# Mutations in a minibinder against a C_GCAxxG_C_C family protein

The target was a C_GCAxxG_C_C family protein from the Terrabacteria group.

Target sequence: MSKVQEAVVCFNESFSCSQAVFSTYATQFGLDKETAFRVSASFGGGMARMGDTCGAVTGAFMVIGLKYGKTRAEDEDSKERTFQVVQEFVSRFRECNGSIICRDLLGCDISTKDGAKKAKEHNLFNTICPNLVKNSAQLLEEILNL

Starting binder sequence: QKIELSEEEEKKFEKDPGYMNFALAYLLIPEDSAKYAKKFYERQSEIKGISVEEAEAEFKEYYDILKKNQ

This is the structural model for those sequences.
Amino acid sequence: MSKVQEAVVCFNESFSCSQAVFSTYATQFGLDKETAFRVSASFGGGMARMGDTCGAVTGAFMVIGLKYGKTRAEDEDSKERTFQVVQEFVSRFRECNGSIICRDLLGCDISTKDGAKKAKEHNLFNTICPNLVKNSAQLLEEILNL
Amino acid sequence: QKIELSEEEEKKFEKDPGYMNFALAYLLIPEDSAKYAKKFYERQSEIKGISVEEAEAEFKEYYDILKKNQ
């Protein structure tokens, strides 16, 4: 069963994009949900409101790392596979959305006081970001065969 | 802001979330989004292999749908 809607519901419950994407898929790889929330917490708002890489994207990177990431220093095959899967995800996310960068995706720079205020006042996080979470989750399931 | 779309309009938007999301941004915060618009059209032009003018025209289709249904 697809968990795309579960990820969107998680975001709508006021968790960050990164928490919503990562926590939804992390348990399949043996990571408890509370730890998944904590690990991904710093990546919301394009990495702590810097407006950089979208949290839906960094959340996906962490899922990819759980599936493919090396745990032994000499495991170059796992490192190469992880990077290739990340690059495929990014390529497809850009095709779908035009960018992976929060400020490009929102049309404003939330790292500034004015941009953050406008994003909140005009409800961008509740209108645009759920679509990004949905698309990220869809791509993850397709690319990782989840 | 709740924008209700017909079934046909939803299918169109599902095919291009990039145009959909930027159209939402443009509808909600037009002055700020305008600063990103040229960059957005250039990225769409590169991704889709179309001219910047064609990307802007395609974007306008999504924007007009949202504006009509707001």

All structures and outcomes here were predicted rather than measured, and real binding may differ.

## 1. Glu14 to Gln

Binder Glu14, in helix 1, had no lasting contact with the target and was mutated to Gln. The design performed about as well as its parent in silico and was not kept. Gln14 made no lasting contact either, suggesting that this charge mattered little.

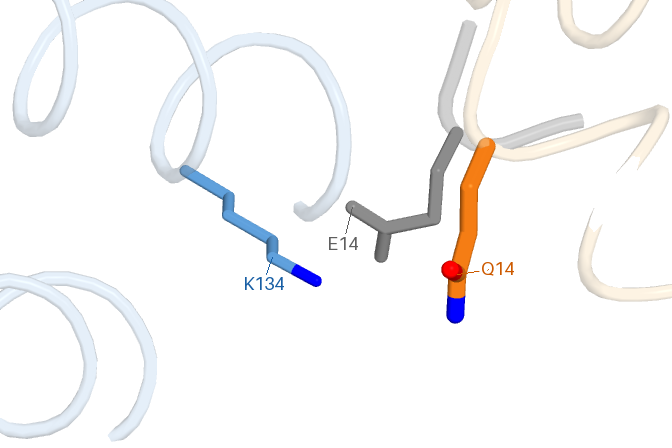
Glu14 to Gln near target Lys134, with the old side chain gray, the new one orange and target residues blue. Each close-up shows one of several predicted models, with close polar atoms joined by dashes; a bond that most other predictions lack is treated as absent in the text.

## 2. Gln1 to Gly and Tyr36 to Leu

Binder Gln1, which grazed target Asn123 and Thr127, became Gly, and Tyr36, packed from helix 3 against target Arg103, Gly107 and Cys108, became Leu. The calculation strongly disfavored the pair. No reliable binding pose emerged. Losing the broad aromatic ring was the likelier cause, although the mutations were not separated.

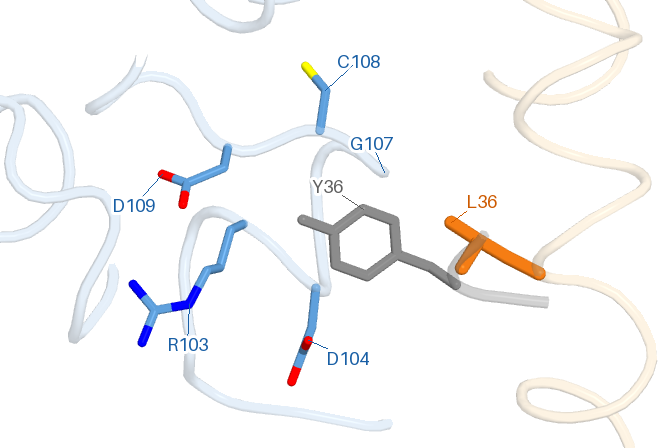
Tyr36 to Leu, with target Arg103, Gly107 and Cys108.

## 3. Ala25 to Leu and Ile29 to Asn

Binder Ala25, in helix 2, lightly touched target Leu106 and Ile128, while loop residue Ile29 rested on target Cys108, His122 and Leu124. With Leu and Asn in their places, the design underperformed in silico. Its position on the target was uncertain. Leucine may have crowded a space suited to alanine, but was not tested alone.

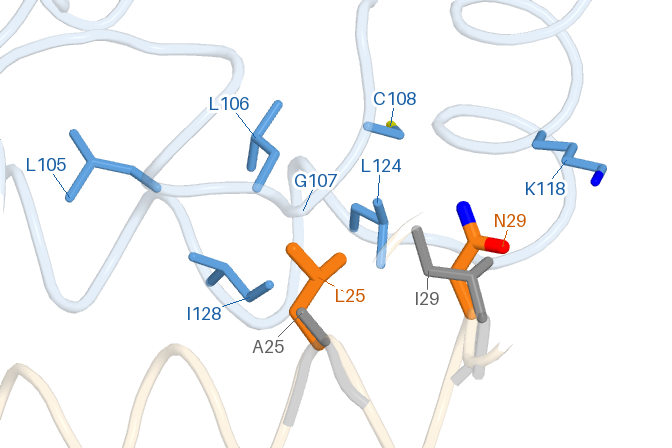
Ala25 to Leu and Ile29 to Asn overlaid on the parent's pose, with target Leu106, Cys108, Leu124 and Ile128.

## 4. Asn21 to Gln

Binder Asn21, in helix 2, packed against target Ile128 and hydrogen-bonded to target Asn131. With Gln there, the design was predicted to bind much more weakly. It could not be placed with confidence. Glutamine carries the same amide one methylene farther out, so the site probably depended on asparagine's exact reach.

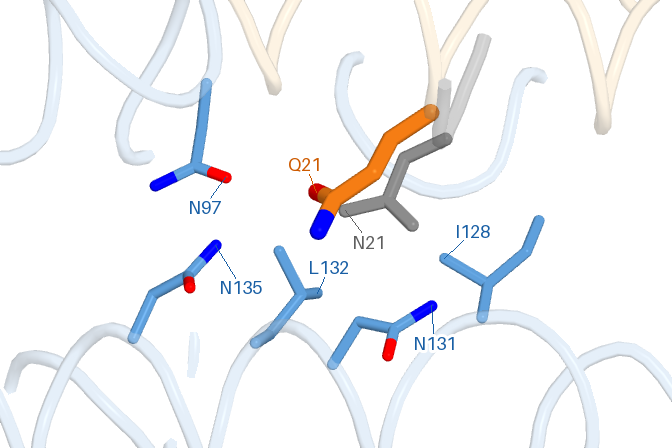
Asn21 to Gln, with target Ile128, Asn131 and Leu132.

## 5. Ile29 to Glu and Lys39 to Gln

Glu replaced binder Ile29, which contacted target Cys108, His122 and Leu124, and Gln replaced binder Lys39, which formed a salt bridge with target Asp104. The design greatly underperformed in silico. No dependable complex was obtained. Partly burying a carboxylate or removing the positive partner of Asp104 could each have been responsible.

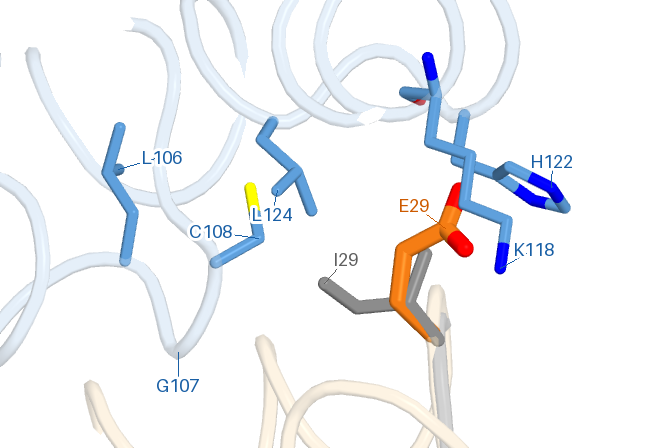
Ile29 to Glu overlaid on the parent's pose, with target Cys108, His122 and Leu124.

## 6. Pro17 to Gly and Asn21 to Gln

Binder Pro17, lying against target Cys96, became Gly, while Asn21, the partner of target Ile128 and Asn131, again became Gln. Predicted binding was far weaker. The pose was unresolved. Gln21 alone had done the same, so the effect of glycine remained unknown.

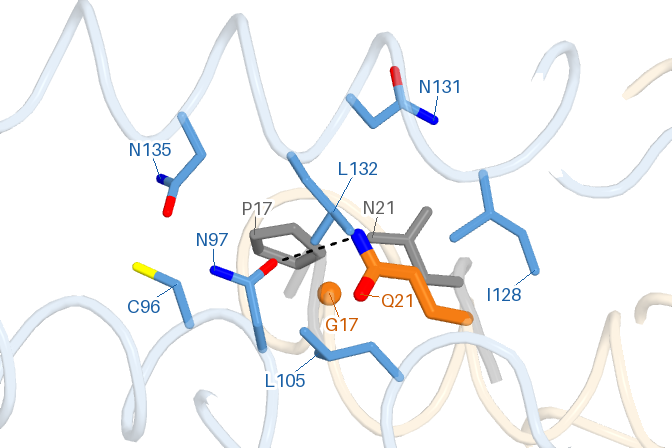
Pro17 to Gly and Asn21 to Gln, with target Cys96, Ile128 and Asn131.

## 7. Gly18 to Glu

Binder Gly18, in helix 2, shared a backbone hydrogen bond with target Cys96. Its mutation to Glu was heavily disfavored by the calculation. No trustworthy pose remained. Glycine lets backbones approach closely, and a large charged side chain probably had no room.

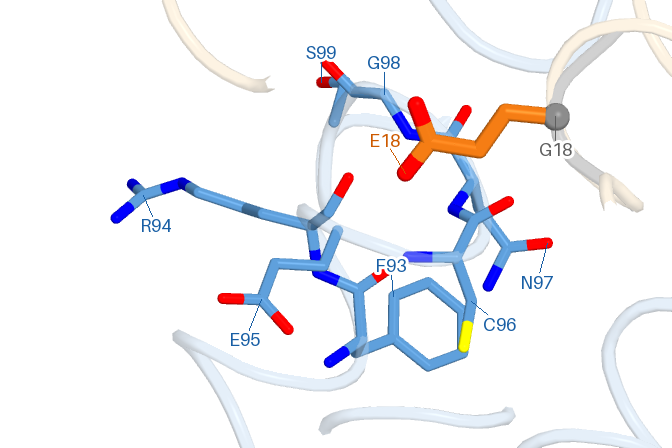
Gly18 to Glu overlaid on the parent's pose, with target Glu95, Cys96 and Asn97.

## 8. Asn21 to Gln and Asp32 to Thr

Binder Asn21, contacting target Ile128 and Asn131, became Gln, and Asp32, salt-bridged to target Lys118, became Thr. This design underperformed by a wide margin in silico. Its contacts could not be assigned reliably. Gln21 was enough to explain the result, leaving the value of the salt bridge open.

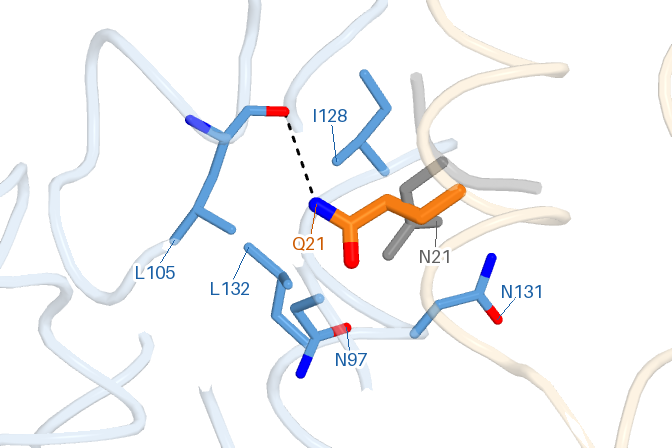
Asn21 to Gln, with target Leu105, Ile128 and Asn131.

## 9. Asn21 to Arg and Glu46 to Lys

Arg replaced binder Asn21 beside target Ile128 and Asn131, and Lys replaced binder Glu46, which had no persistent target contact. The calculation strongly disfavored the design. It found no convincing pose. Arginine was plausibly too long for the site, though the charge reversal may have contributed.

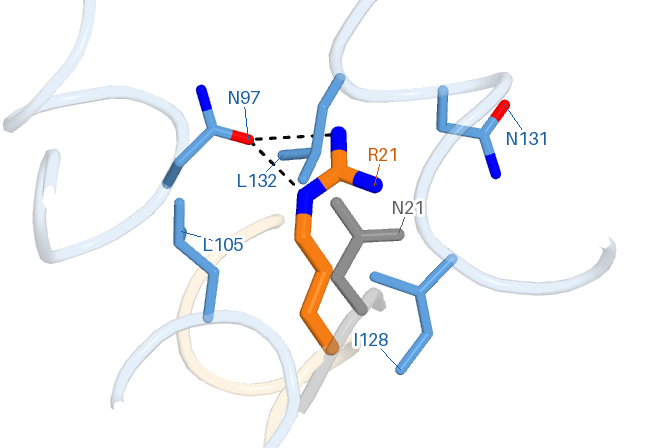
Asn21 to Arg, with target Asn97, Ile128 and Asn131.

## 10. Ser33 to Ala

Binder Ser33, in helix 3, made a backbone hydrogen bond with target Gly107 and was mutated to Ala. The design outperformed the parent in silico and replaced it. Ala33 kept the bond, and binder Tyr36 gained packing against target Asp104. Alanine's greater helix propensity may have steadied this stretch, where the hydroxyl appeared unnecessary.

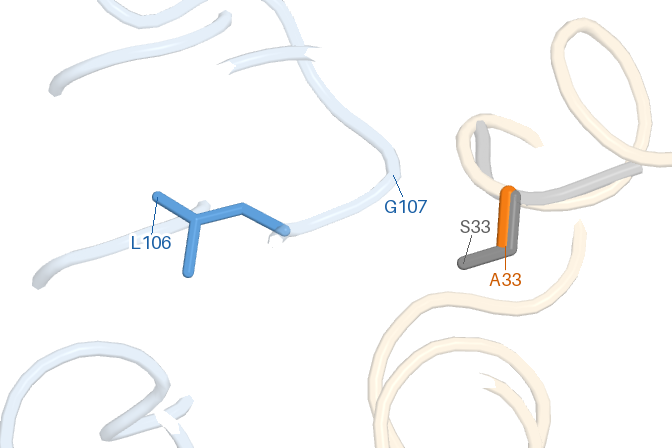
Ser33 to Ala, with target Leu106 and Gly107.

## 11. Gln44 to Met

Binder Gln44, in helix 3, only brushed target Gly98. With Met there, the design was predicted to bind more weakly than the Ala33 parent. Met44 grazed target Glu95 and Gly98, so a nonpolar side chain probably found little to bury at this polar edge.

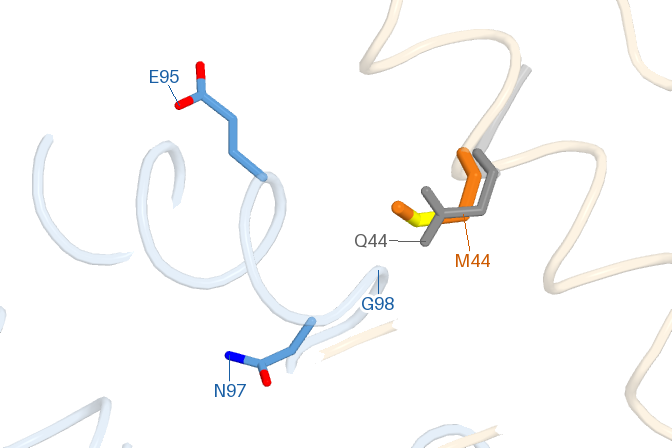
Gln44 to Met, with target Glu95, Asn97 and Gly98.

## 12. Ile29 to Asn and Glu58 to Gln

Binder Ile29, against target Cys108, His122 and Leu124, became Asn, and Glu58, in helix 4 without stable target contact, became Gln. The calculation strongly favored the design, which became the parent.

Asn29 retained target His122 and Leu124 but lost Cys108, and binder Leu24 shifted from target Ile128 to Thr127. Binder Glu31 gained a salt bridge with target Lys118, while binder Asp32 lost its packing there and neared the like-charged target Asp114. The loop may have settled into a better arrangement, but neither mutation was isolated. The result also pointed toward Leu25 as the problem in design 3.

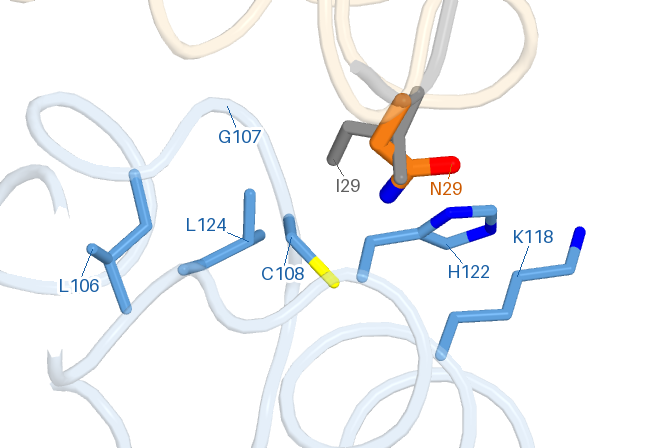
Ile29 to Asn, with target Cys108, Lys118, His122 and Leu124.

## 13. Asp16 to Leu and Asn29 to Tyr

Binder Asp16, a loop residue skimming target Cys96, became Leu, and Asn29, against target His122 and Leu124, became Tyr. Much weaker binding was predicted. The binder had no well-defined placement. Tyrosine may have been too bulky, or Asp16 may have stabilized the start of helix 2.

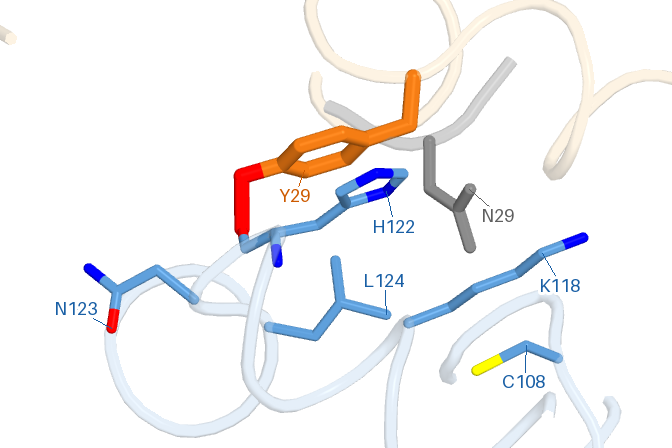
Asn29 to Tyr, with target Lys118, His122 and Leu124.

## 14. Pro17 to Ile

Binder Pro17, packed against target Cys96, was mutated to Ile. The calculation showed no clear preference, and the parent stayed. Ile17 reached target Cys96, Asn97 and Asn135, and binder Arg43 added packing against target Ser99. The wider contact brought no evident predicted benefit.

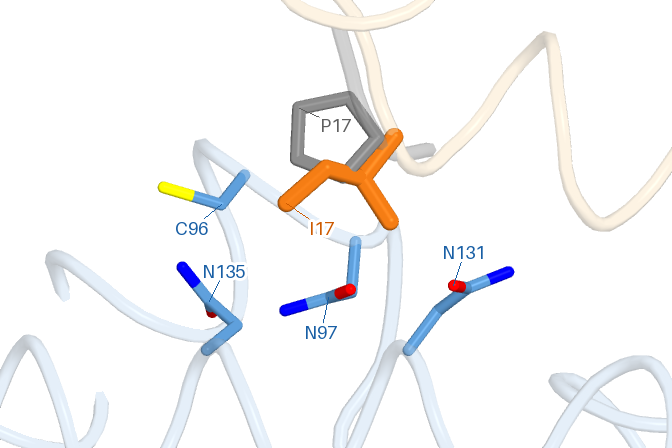
Pro17 to Ile, with target Cys96, Asn97 and Asn135.

## 15. Met20 to Ile and Leu24 to Val

In binder helix 2, Met20 rested on target Asn131 and Leu24 on target Thr127. Mutated to Ile and Val, respectively, they gave a design that greatly underperformed in silico. Ile20 made no lasting contact, and Val24 packed against target Ile128. Both new residues are beta-branched and may have strained the helix or fitted poorly.

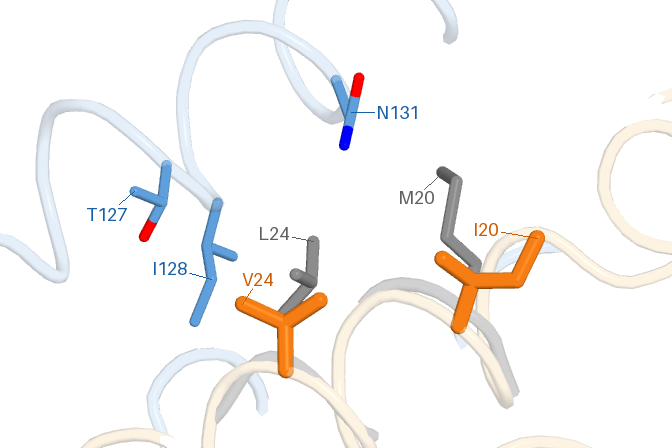
Met20 to Ile and Leu24 to Val, with target Thr127, Ile128 and Asn131.

## 16. Pro17 to Ile and Met20 to His

Binder Pro17, on target Cys96, became Ile, and Met20, on target Asn131, became His. The design was predicted to bind more tightly and became the parent.

Ile17 packed against target Asn135, and His20 only grazed target Asn131. Binder Asn21 gained a hydrogen bond to the backbone of target Ile128, while binder Leu24 lost its packing against target Thr127. Since Ile17 alone had been neutral, the gain apparently required His20, alone or with Ile17, perhaps through better seating of Asn21.

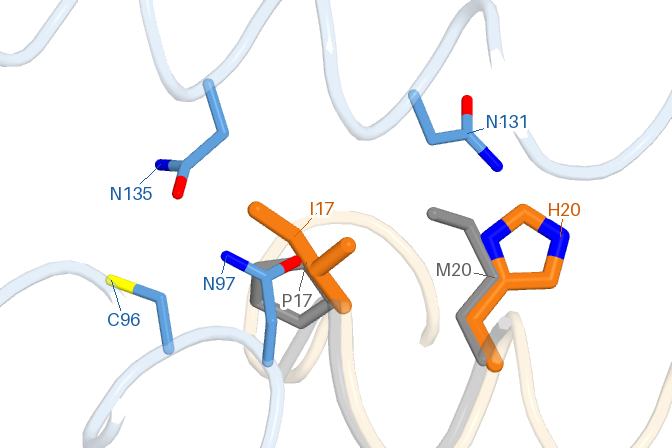
Pro17 to Ile and Met20 to His, with target Cys96, Asn131 and Asn135.

## 17. Asn21 to Thr and Gln44 to Glu

Binder Asn21, now hydrogen-bonded to target Ile128 and Asn131, became Thr, and Gln44, lightly touching target Gly98, became Glu. The calculation strongly disfavored the pair. No credible pose was found. Threonine probably could not reproduce the amide's bonds, although a negative charge near target Glu95 may also have hurt.

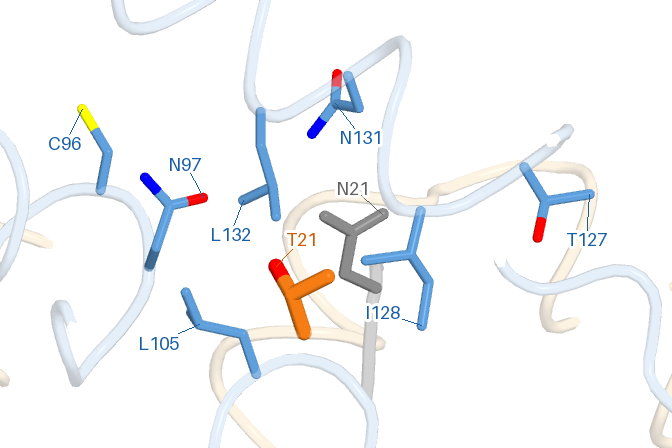
Asn21 to Thr, with target Ile128, Asn131 and Leu132.

## Final design and target preferences

Design 16 was the best overall and far outperformed the starting binder in silico. It carried Pro17 to Ile, Met20 to His, Ile29 to Asn, Ser33 to Ala and Glu58 to Gln.

Final binder sequence: QKIELSEEEEKKFEKDIGYHNFALAYLLNPEDAAKYAKKFYERQSEIKGISVEEAEAQFKEYYDILKKNQ

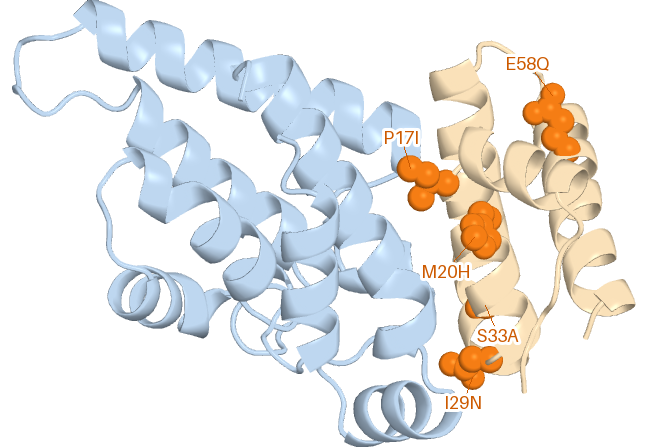
The final complex, with the target pale blue, the binder pale orange and side chains that differ from the start as orange spheres.

In binder helix 2, the predictions favored Gly18 against the backbone of target Cys96 and the short amide of Asn21 at target Ile128 and Asn131. Binder Leu24 and Leu28 supplied nonpolar packing across target Leu124, Thr127 and Ile128. Ile17 was favored together with His20, and the small, neutral Asn29, beside target His122 and Leu124, together with Gln58.

In binder helix 3, the favored design placed Ala33 at target Gly107 and the aromatic Tyr36 across target Arg103, Asp104, Gly107 and Cys108. Its charges complemented the surface, with binder Glu31 and Asp32 facing target Lys118, and binder Lys39 and Arg43 facing target Asp104. Binder Ile47 packed against target Glu95 and Gly98.

The predictions argued most clearly against replacing binder Asn21, putting Glu at position 18 or putting Met at 44. Evidence from paired mutations, which was less certain, also weighed against beta-branching at binder positions 20 and 24, Leu at 25, Glu or Tyr at 29, and removal of Tyr36 or Lys39.